# Stepwise substitutions in a minibinder against a MobA-like protein

The target was a MobA-like NTP transferase domain-containing protein from Mucilaginibacter.

Target sequence: MTGIIILAAGESCRLGEPKQNLIFQGKTLLQRAIETALSSACETVLVVLGANAELIKPTLQPYKVEVIVNANWTEGMASSIRAGVEALQRNELIENVLILLCDQPFVSLSLINNLLQKQQDTLKPIVACNYKDTIGVPVIFNRLLFTRLLLLKGHEGAKKMIAGYPDDVATVPFDLGTVDIDTVEDYNRLISQ

Starting minibinder: QRYESEEEMLEMMFSYRDAIPEILESDLSDEDKEELKEAARAFARKQTAENLDRFIEVADRLL

The two are predicted to dock like this:
């Protein structure tokens, strides 16, 4: 089985809101990521909050997801990955984790299914997305690598792992992965379409 | 004990990185390929010497 970890612990705010709470098509960016994850065959969906958890948590009430508030979010991305992996690894049926961010609003059920199928077909311990000159998130890590994910530190994340195992990565195309919401300009471009 | 650490078992599993696609891309039956996949999944779920030895036995037989 694959568990989904949605990383949403970042402190960035835009237009007076946590970035996770920005609205696109009637839902927050985080709600969209959650709905996409819950539409998949993955029965376990885990949201890792940190900064602004009290502002974000009320938007999650409608959803049947596990929520972890990472008190150590100021360390960087690695602490949130560790918190998510520690929680999921307690379930011995979990063979893989799929790491998502809410910053990529065009992650789809079809993409998740392609990632899951690629892992099943190749048994690669890493299945990542390929877009433009990037190999990155969303990404599947096999349980073989959980002890290594738990060694990540500071601002290290999925790219550190991918770089560390170059011969053990399969890829799935994700052309819209080039669309990620970082600035107000990115967000304005997204909602003006 | 056959393996002294999780790291030693992980290194042994990764030593099969070229064997796995050779088996999966071969003319072997779907049943044989599924046997390899199940042995690999079993080791991934529970990283014991027994499960690793089972994966190795299946992989070596199918090569």
């Amino acid at each position: 089985m694959t568990g989904i970890i949605i990383l949403a612990a970042g402190e960035s705010c835009r237009l007076g809101e946590p970035k996770q709470n920005l609205i696109f098509q009637g839902k927050t960016l985080l709600q969209r990521a959650i709905e996409t994850a819950l539409s998949s065959a993955c029965e376990t969906v885990l949201v890792v909050l940190g900064a602004n958890a009290e502002l974000i948590k009320p938007t999650l009430q409608p959803y049947k997801v596990e929520v972890i508030v990472n008190a150590n979010w100021t360390e960087g991305m690695a602490s949130s990955i560790r918190a998510g992996v520690e929680a999921l690894q307690r379930n011995e049926l979990i063979e893989n984790v799929l790491i998502l961010l809410c910053d990529q609003p065009f992650v789809s059920l079809s993409l998740i299914n392609n990632l899951l199928q690629k892992q099943q077909d190749t048994l690669k311990p890493i299945v990542a997305c390929n877009y433009k000159d990037t190999i990155g998130v969303p990404v599947i890590f096999n349980r073989l690598l959980f002890t290594r994910l738990l060694l990540l530190k500071g601002h290290e994340g999925a790219k550190k792992m991918i770089a560390g195992y170059p011969d053990d990565v399969a890829t799935v195309p994700f052309d819209l992965g080039t669309v990620d919401i970082d600035t107000v300009e990115d967000y304005n471009r997204l909602i003006s379409q | 004990q056959r393996y002294e650490s999780e790291e030693e078992m992980l290194e042994m599993m990764f030593s099969y990185r070229d064997a796995i696609p050779e088996i999966l891309e071969s003319d072997l039956s779907d049943e044989d390929k599924e046997e390899l996949k199940e042995a690999a999944r079993a080791f991934a779920r529970k990283q014991t010497a027994e499960n690793l030895d089972r994966f190795i036995e299946v992989a070596d037989r199918l090569l």

All structures, and all verdicts on whether binding rose, fell or held, were computed rather than measured.

## Step 1: E7L + R41M + Q47H

When E7L + R41M + Q47H was introduced into the starting design, the first incumbent, predicted binding was weakened. Binder L7 lost the glutamate's faint contact with target R148, while M41 still lay against target E95 but offered no complementary charge. In the binder's loop, H47 moved a hydrogen bond from the backbone of target R143 to that of L144 and touched T147. No single substitution could be blamed, and the variant was discarded.

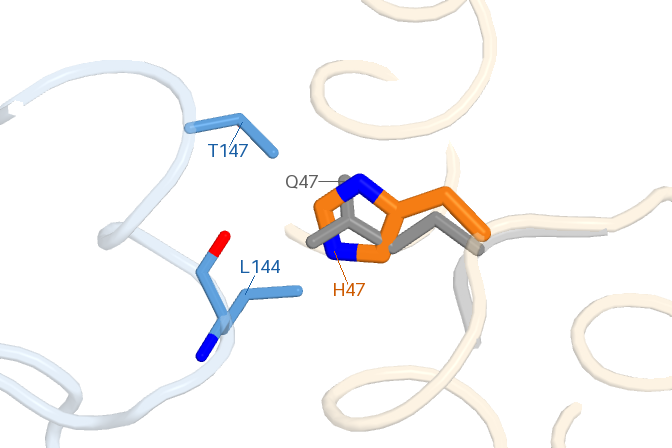
Q47H with target L144 and T147, the old binder laid onto the new pose; close-ups show old side chains in gray, new ones in orange and target residues in blue. Throughout, dashed lines are the polar contacts of just the one model drawn; only those that persist from model to model count as bonds in the text.

## Step 2: R45E

The modelled interaction between the target and the R45E variant suffered greatly. R45, in the binder's second helix, had formed a salt bridge with target E95. Glutamate forfeited that bridge and placed a negative charge near target E92, probably turning attraction into repulsion. Arginine was retained.

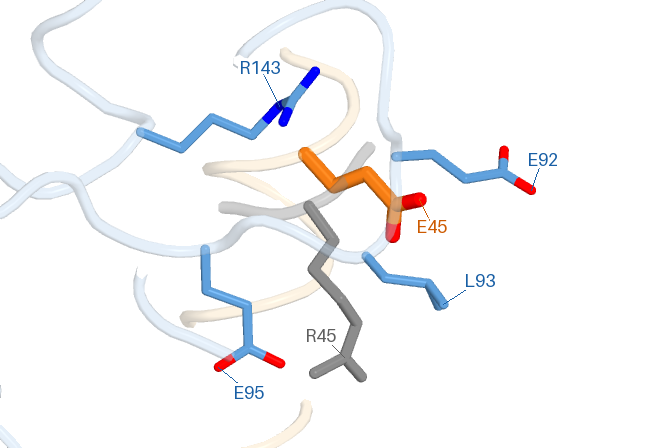
R45E with target E92, L93, E95 and R143.

## Step 3: A40Q

Given A40Q, the variant was expected to surpass the incumbent in binding. The small alanine in the second helix had only grazed target L123, whereas glutamine reached target L144, perhaps covering more of its hydrophobic surface. Binder R41 also gained a salt bridge with target E95, and binder R17 a contact with target D167, although binder K37 and Q47 lost hydrogen bonds to the target backbone. This variant became the incumbent.

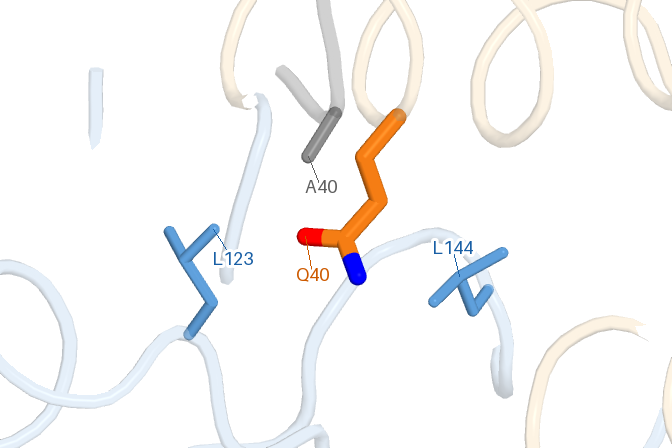
A40Q with target L123 and L144.

## Step 4: R17Q

With R17Q, predicted binding weakened sharply. From the binder's first helix, R17 had lain against target D167 and formed a salt bridge with D168. The shorter, neutral glutamine touched target P125 instead, suggesting that polarity alone could not replace a long, positive side chain beside these aspartates. The incumbent stood.

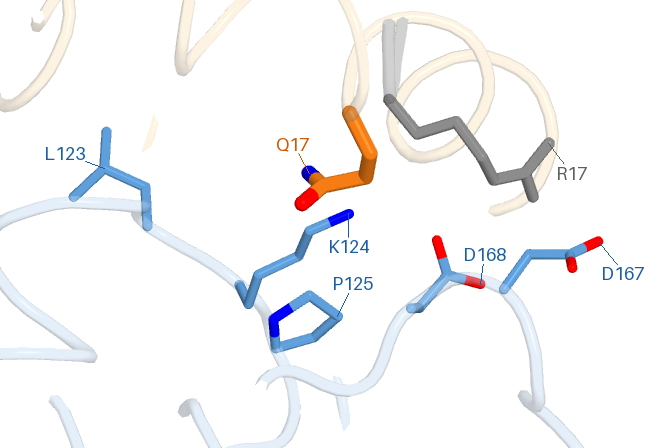
R17Q with target L123, K124, P125, D167 and D168.

## Step 5: R2N + R41G + A44V

Once R2N + R41G + A44V was made, the predicted interaction remained about as strong as the incumbent's. Binder position 2 had no lasting target contact in either form. V44 kept alanine's contacts with target R143 and L144 and added E95 and N142, while G41 gave up the salt bridge to E95. Gain and loss may have cancelled, and nothing was carried forward.

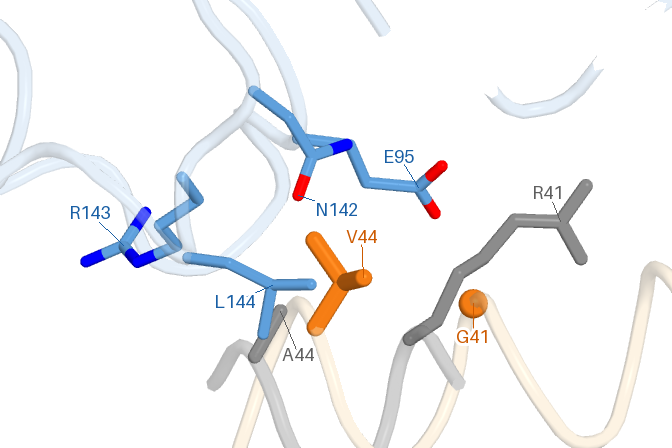
A44V and R41G with target E95, N142, R143 and L144.

## Step 6: M12V

When M12V was introduced, computed binding was essentially unchanged. Neither side chain at this position in the binder's first helix engaged the target persistently, which probably explained the indifference. Methionine was kept.

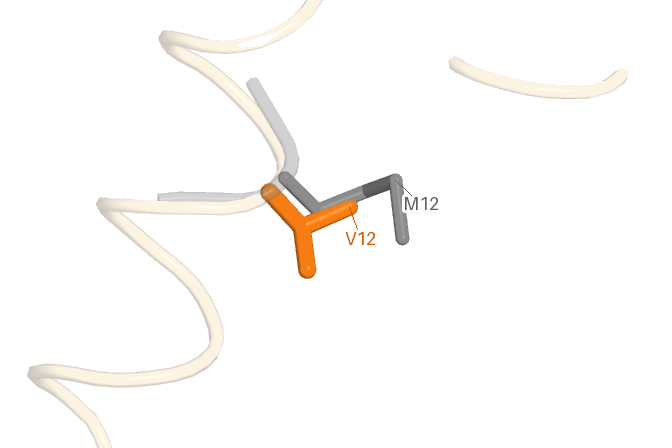
M12V, with no target residue close enough to draw.

## Step 7: E6Q + R17L + L24A

The predicted interaction between the target and the E6Q + R17L + L24A variant suffered. Binder L17 lost the salt bridge to target D168 and only brushed nearby residues. Shortening binder L24 exchanged its contacts with target T122 and L123 for D121, and Q6 lost marginal contacts with target T147 and R148. A new salt bridge from binder D18 to target K124 may have softened the loss, but the variant was rejected.

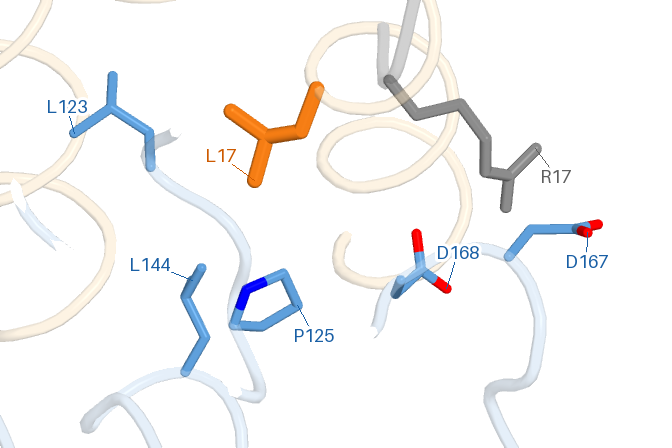
R17L with target L123, P125, L144, D167 and D168.

## Step 8: E6D + E7R + R17K

Given E6D + E7R + R17K, the variant was expected to fall far short of the incumbent in binding. Binder K17 kept a positive charge and touched target D167, yet made no salt bridge with D168, perhaps for want of arginine's reach and broad guanidinium group. Binder R7 also brought like charge close to target R148, and D6 lost contact with the target. The causes could not be separated, and the incumbent remained.

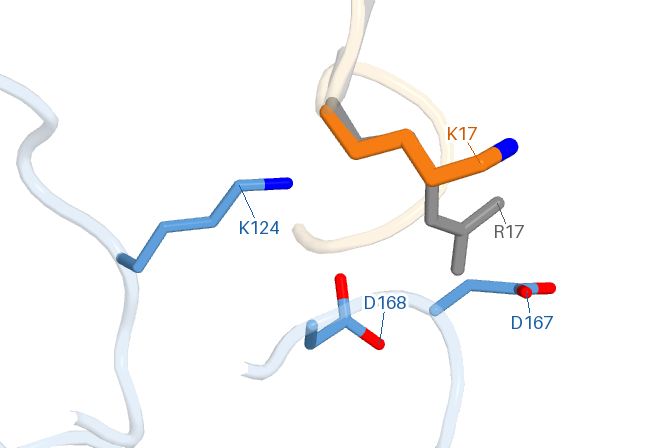
R17K with target K124, D167 and D168.

## Step 9: E7D + L10M + Q47F

With E7D + L10M + Q47F, predicted binding held steady. Binder D7 formed a salt bridge with target R148, while M10 preserved leucine's contact with target L144 but not with R148. Binder F47 rested against L144 in place of a hydrogen bond to its backbone. These exchanges apparently balanced, and none was adopted.

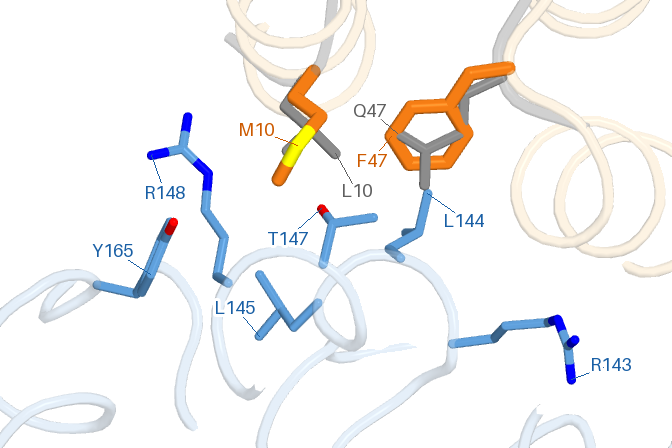
L10M and Q47F with target R143, L144, L145, T147, R148 and Y165.

## Step 10: E6T + F14M + R41N

Once E6T + F14M + R41N was made, the modelled interaction was undermined. F14, in the binder's first helix, had nestled against target P125, L145, Y165 and D168; methionine lost D168 and may have filled the site less well than a flat ring. Binder N41 reduced the salt bridge with target E95 to a hydrogen bond, and T6 lost touch with the target. Despite a new bridge from binder E7 to target R148, the variant was dropped.

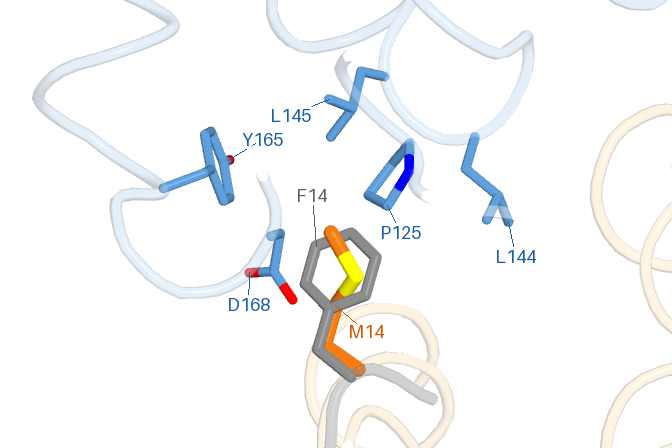
F14M with target P125, L144, L145, Y165 and D168.

## Step 11: E22R

When E22R was introduced, predicted binding stayed much the same. This position in the binder's first helix had no stable target contact before or after, so even a charge reversal apparently mattered little. The incumbent was kept.

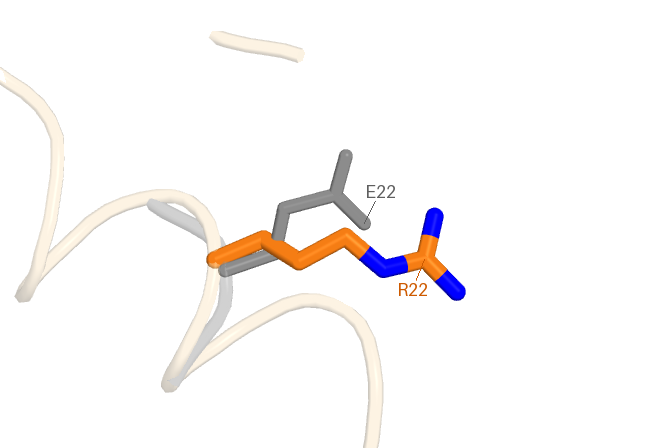
E22R, with no target residue close enough to draw.

## Step 12: E7A + F14I + R41N

The computed interaction between the target and the E7A + F14I + R41N variant suffered severely. The complex could not be modelled reliably, so the new contacts were unknown. The substitutions removed the binder's glutamate beside target R148, its aromatic ring against target P125 and L145, and its positive charge paired with target E95 at position 41. Any could have contributed, and all were discarded.

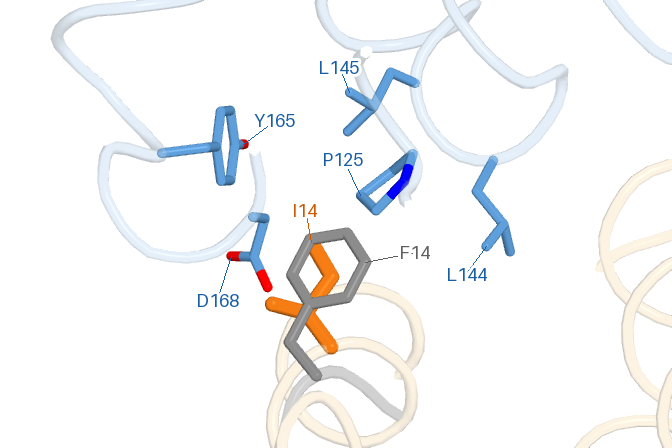
F14I with target P125, L144, L145, Y165 and D168.

## Step 13: A44E

Given A44E, the variant was expected to bind far less well than the incumbent. No trustworthy arrangement of the complex emerged. Binder A44 had sat against target R143 and L144, so a larger, charged side chain plausibly crowded the site and approached the like charge of target E95. The substitution was rejected.

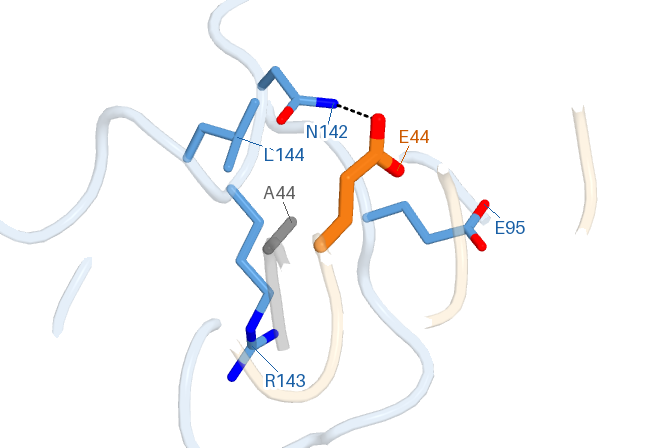
A44E with target E95, N142, R143 and L144.

## Step 14: E7R + F14W + R17H

With E7R + F14W + R17H, predicted binding weakened greatly. The binder's placement was too uncertain to reveal contacts. Binder R7 might have repelled target R148, W14 might have overfilled the phenylalanine's site, and the short, mostly neutral H17 was unlikely to maintain the bridge to target D168. The incumbent stayed.

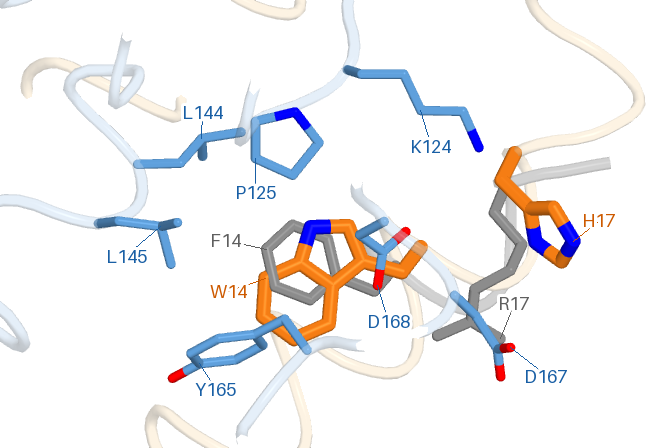
F14W and R17H with target K124, P125, L144, L145, Y165, D167 and D168.

## Step 15: P21D + A44V + T48D

Once P21D + A44V + T48D was made, the predicted interaction was strengthened. In the binder's first helix, D21 formed a salt bridge with target K124 where proline had made no lasting contact. Binder V44 again added target E95 and N142 to its neighbours, while loop position 48 stayed uninvolved. Binder Q40 left target L144, and binder R41 lost its bridge to E95.

The new charge pair and fuller packing were plausible causes, although neither was tested alone. All three substitutions entered the incumbent.

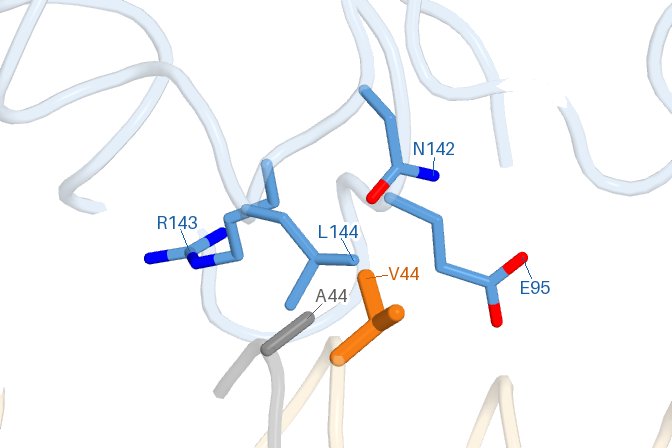
A44V with target E95, N142, R143 and L144.

## Step 16: K37L + R41S + V44L

When K37L + R41S + V44L was introduced, predicted binding was greatly weakened. Binder L37 still touched target L123 but could not donate lysine's hydrogen bond to the backbone of target Q120. Binder S41 hydrogen-bonded to target E95, while L44 lost target R143, perhaps fitting less neatly than valine. None was retained.

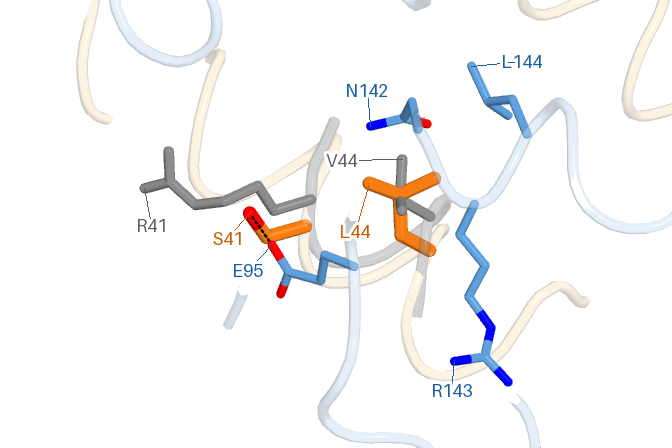
V44L and R41S with target E95, N142, R143 and L144.

## Step 17: L10Y + D21Q + K37L

The modelled interaction between the target and the L10Y + D21Q + K37L variant suffered heavily. Without a dependable structure, the reasons were conjectural. Binder Q21 lacked the charge to pair with target K124, L37 lacked the hydrogen-bond donor for target Q120, and bulky Y10 may have crowded target L144. The variant was set aside.

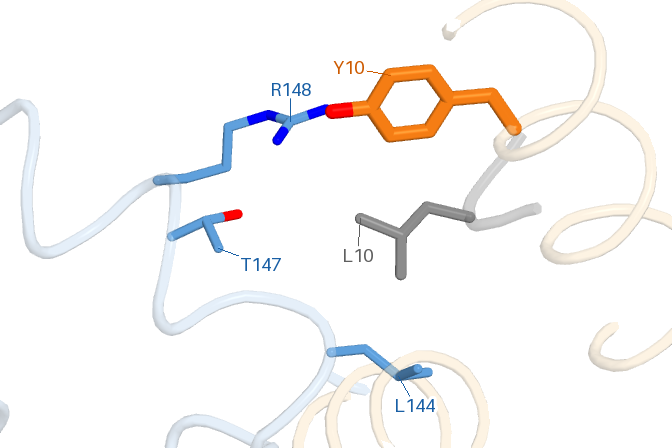
L10Y with target L144, T147 and R148, the variant laid onto the earlier design's pose.

## Step 18: E7D + F14M + V44R

Given E7D + F14M + V44R, the variant was expected to fall far below the incumbent in binding. Binder D7 and R44 formed salt bridges with target R148 and E95, respectively. However, R44 lost target N142 and R143, and binder M14 exchanged target L145 for Y165. The added charge pairs apparently could not offset poorer packing, and the incumbent was retained.

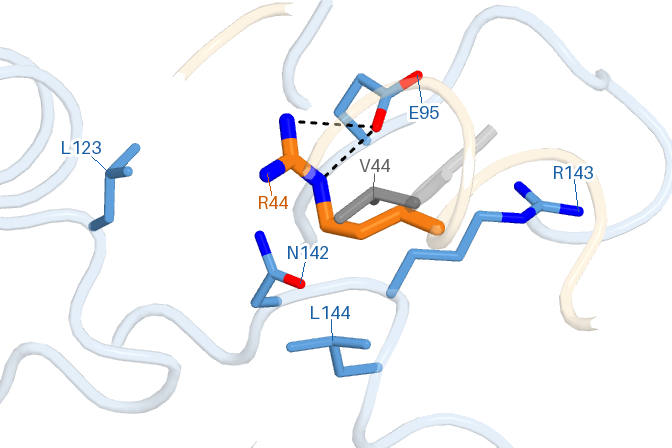
V44R with target E95, L123, N142, R143 and L144.

## The final design and the target's preferences

The best design carried P21D + A40Q + A44V + T48D. It had a confidently modelled interface and was predicted to bind far better than the starting minibinder.

Final sequence: QRYESEEEMLEMMFSYRDAIDEILESDLSDEDKEELKEAQRAFVRKQDAENLDRFIEVADRLL

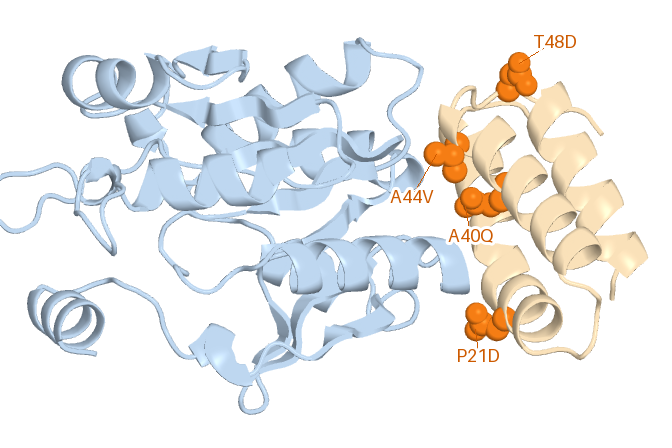
The final complex, with the target in pale blue, the binder in pale orange and side chains differing from the start as orange spheres.

The predictions favored a hydrophobic centre, with binder L10, M13, F43 and V44 around target L144, binder F14 against target P125 and L145, and binder I20 and L24 against target L123. Glutamine was preferred to alanine at binder position 40, where it finally rested on L123. Position 44 suited a compact, nonpolar side chain, alanine or valine.

Around that centre, the predictions favored complementary charges. Single substitutions supported binder R17 opposite target D167 and D168, and binder R45 opposite target E95. Binder D21 beside target K124, and binder K37 at the backbone of target Q120, had support only from combined changes. Binder positions 12 and 22 tolerated the replacements tried.

The clearest changes to avoid were loss of arginine at binder position 17 and glutamate at 44 or 45. Replacing binder F14, enlarging position 44 beyond valine, or placing arginine at 7 near target R148 also accompanied weaker predicted binding, though always alongside other substitutions.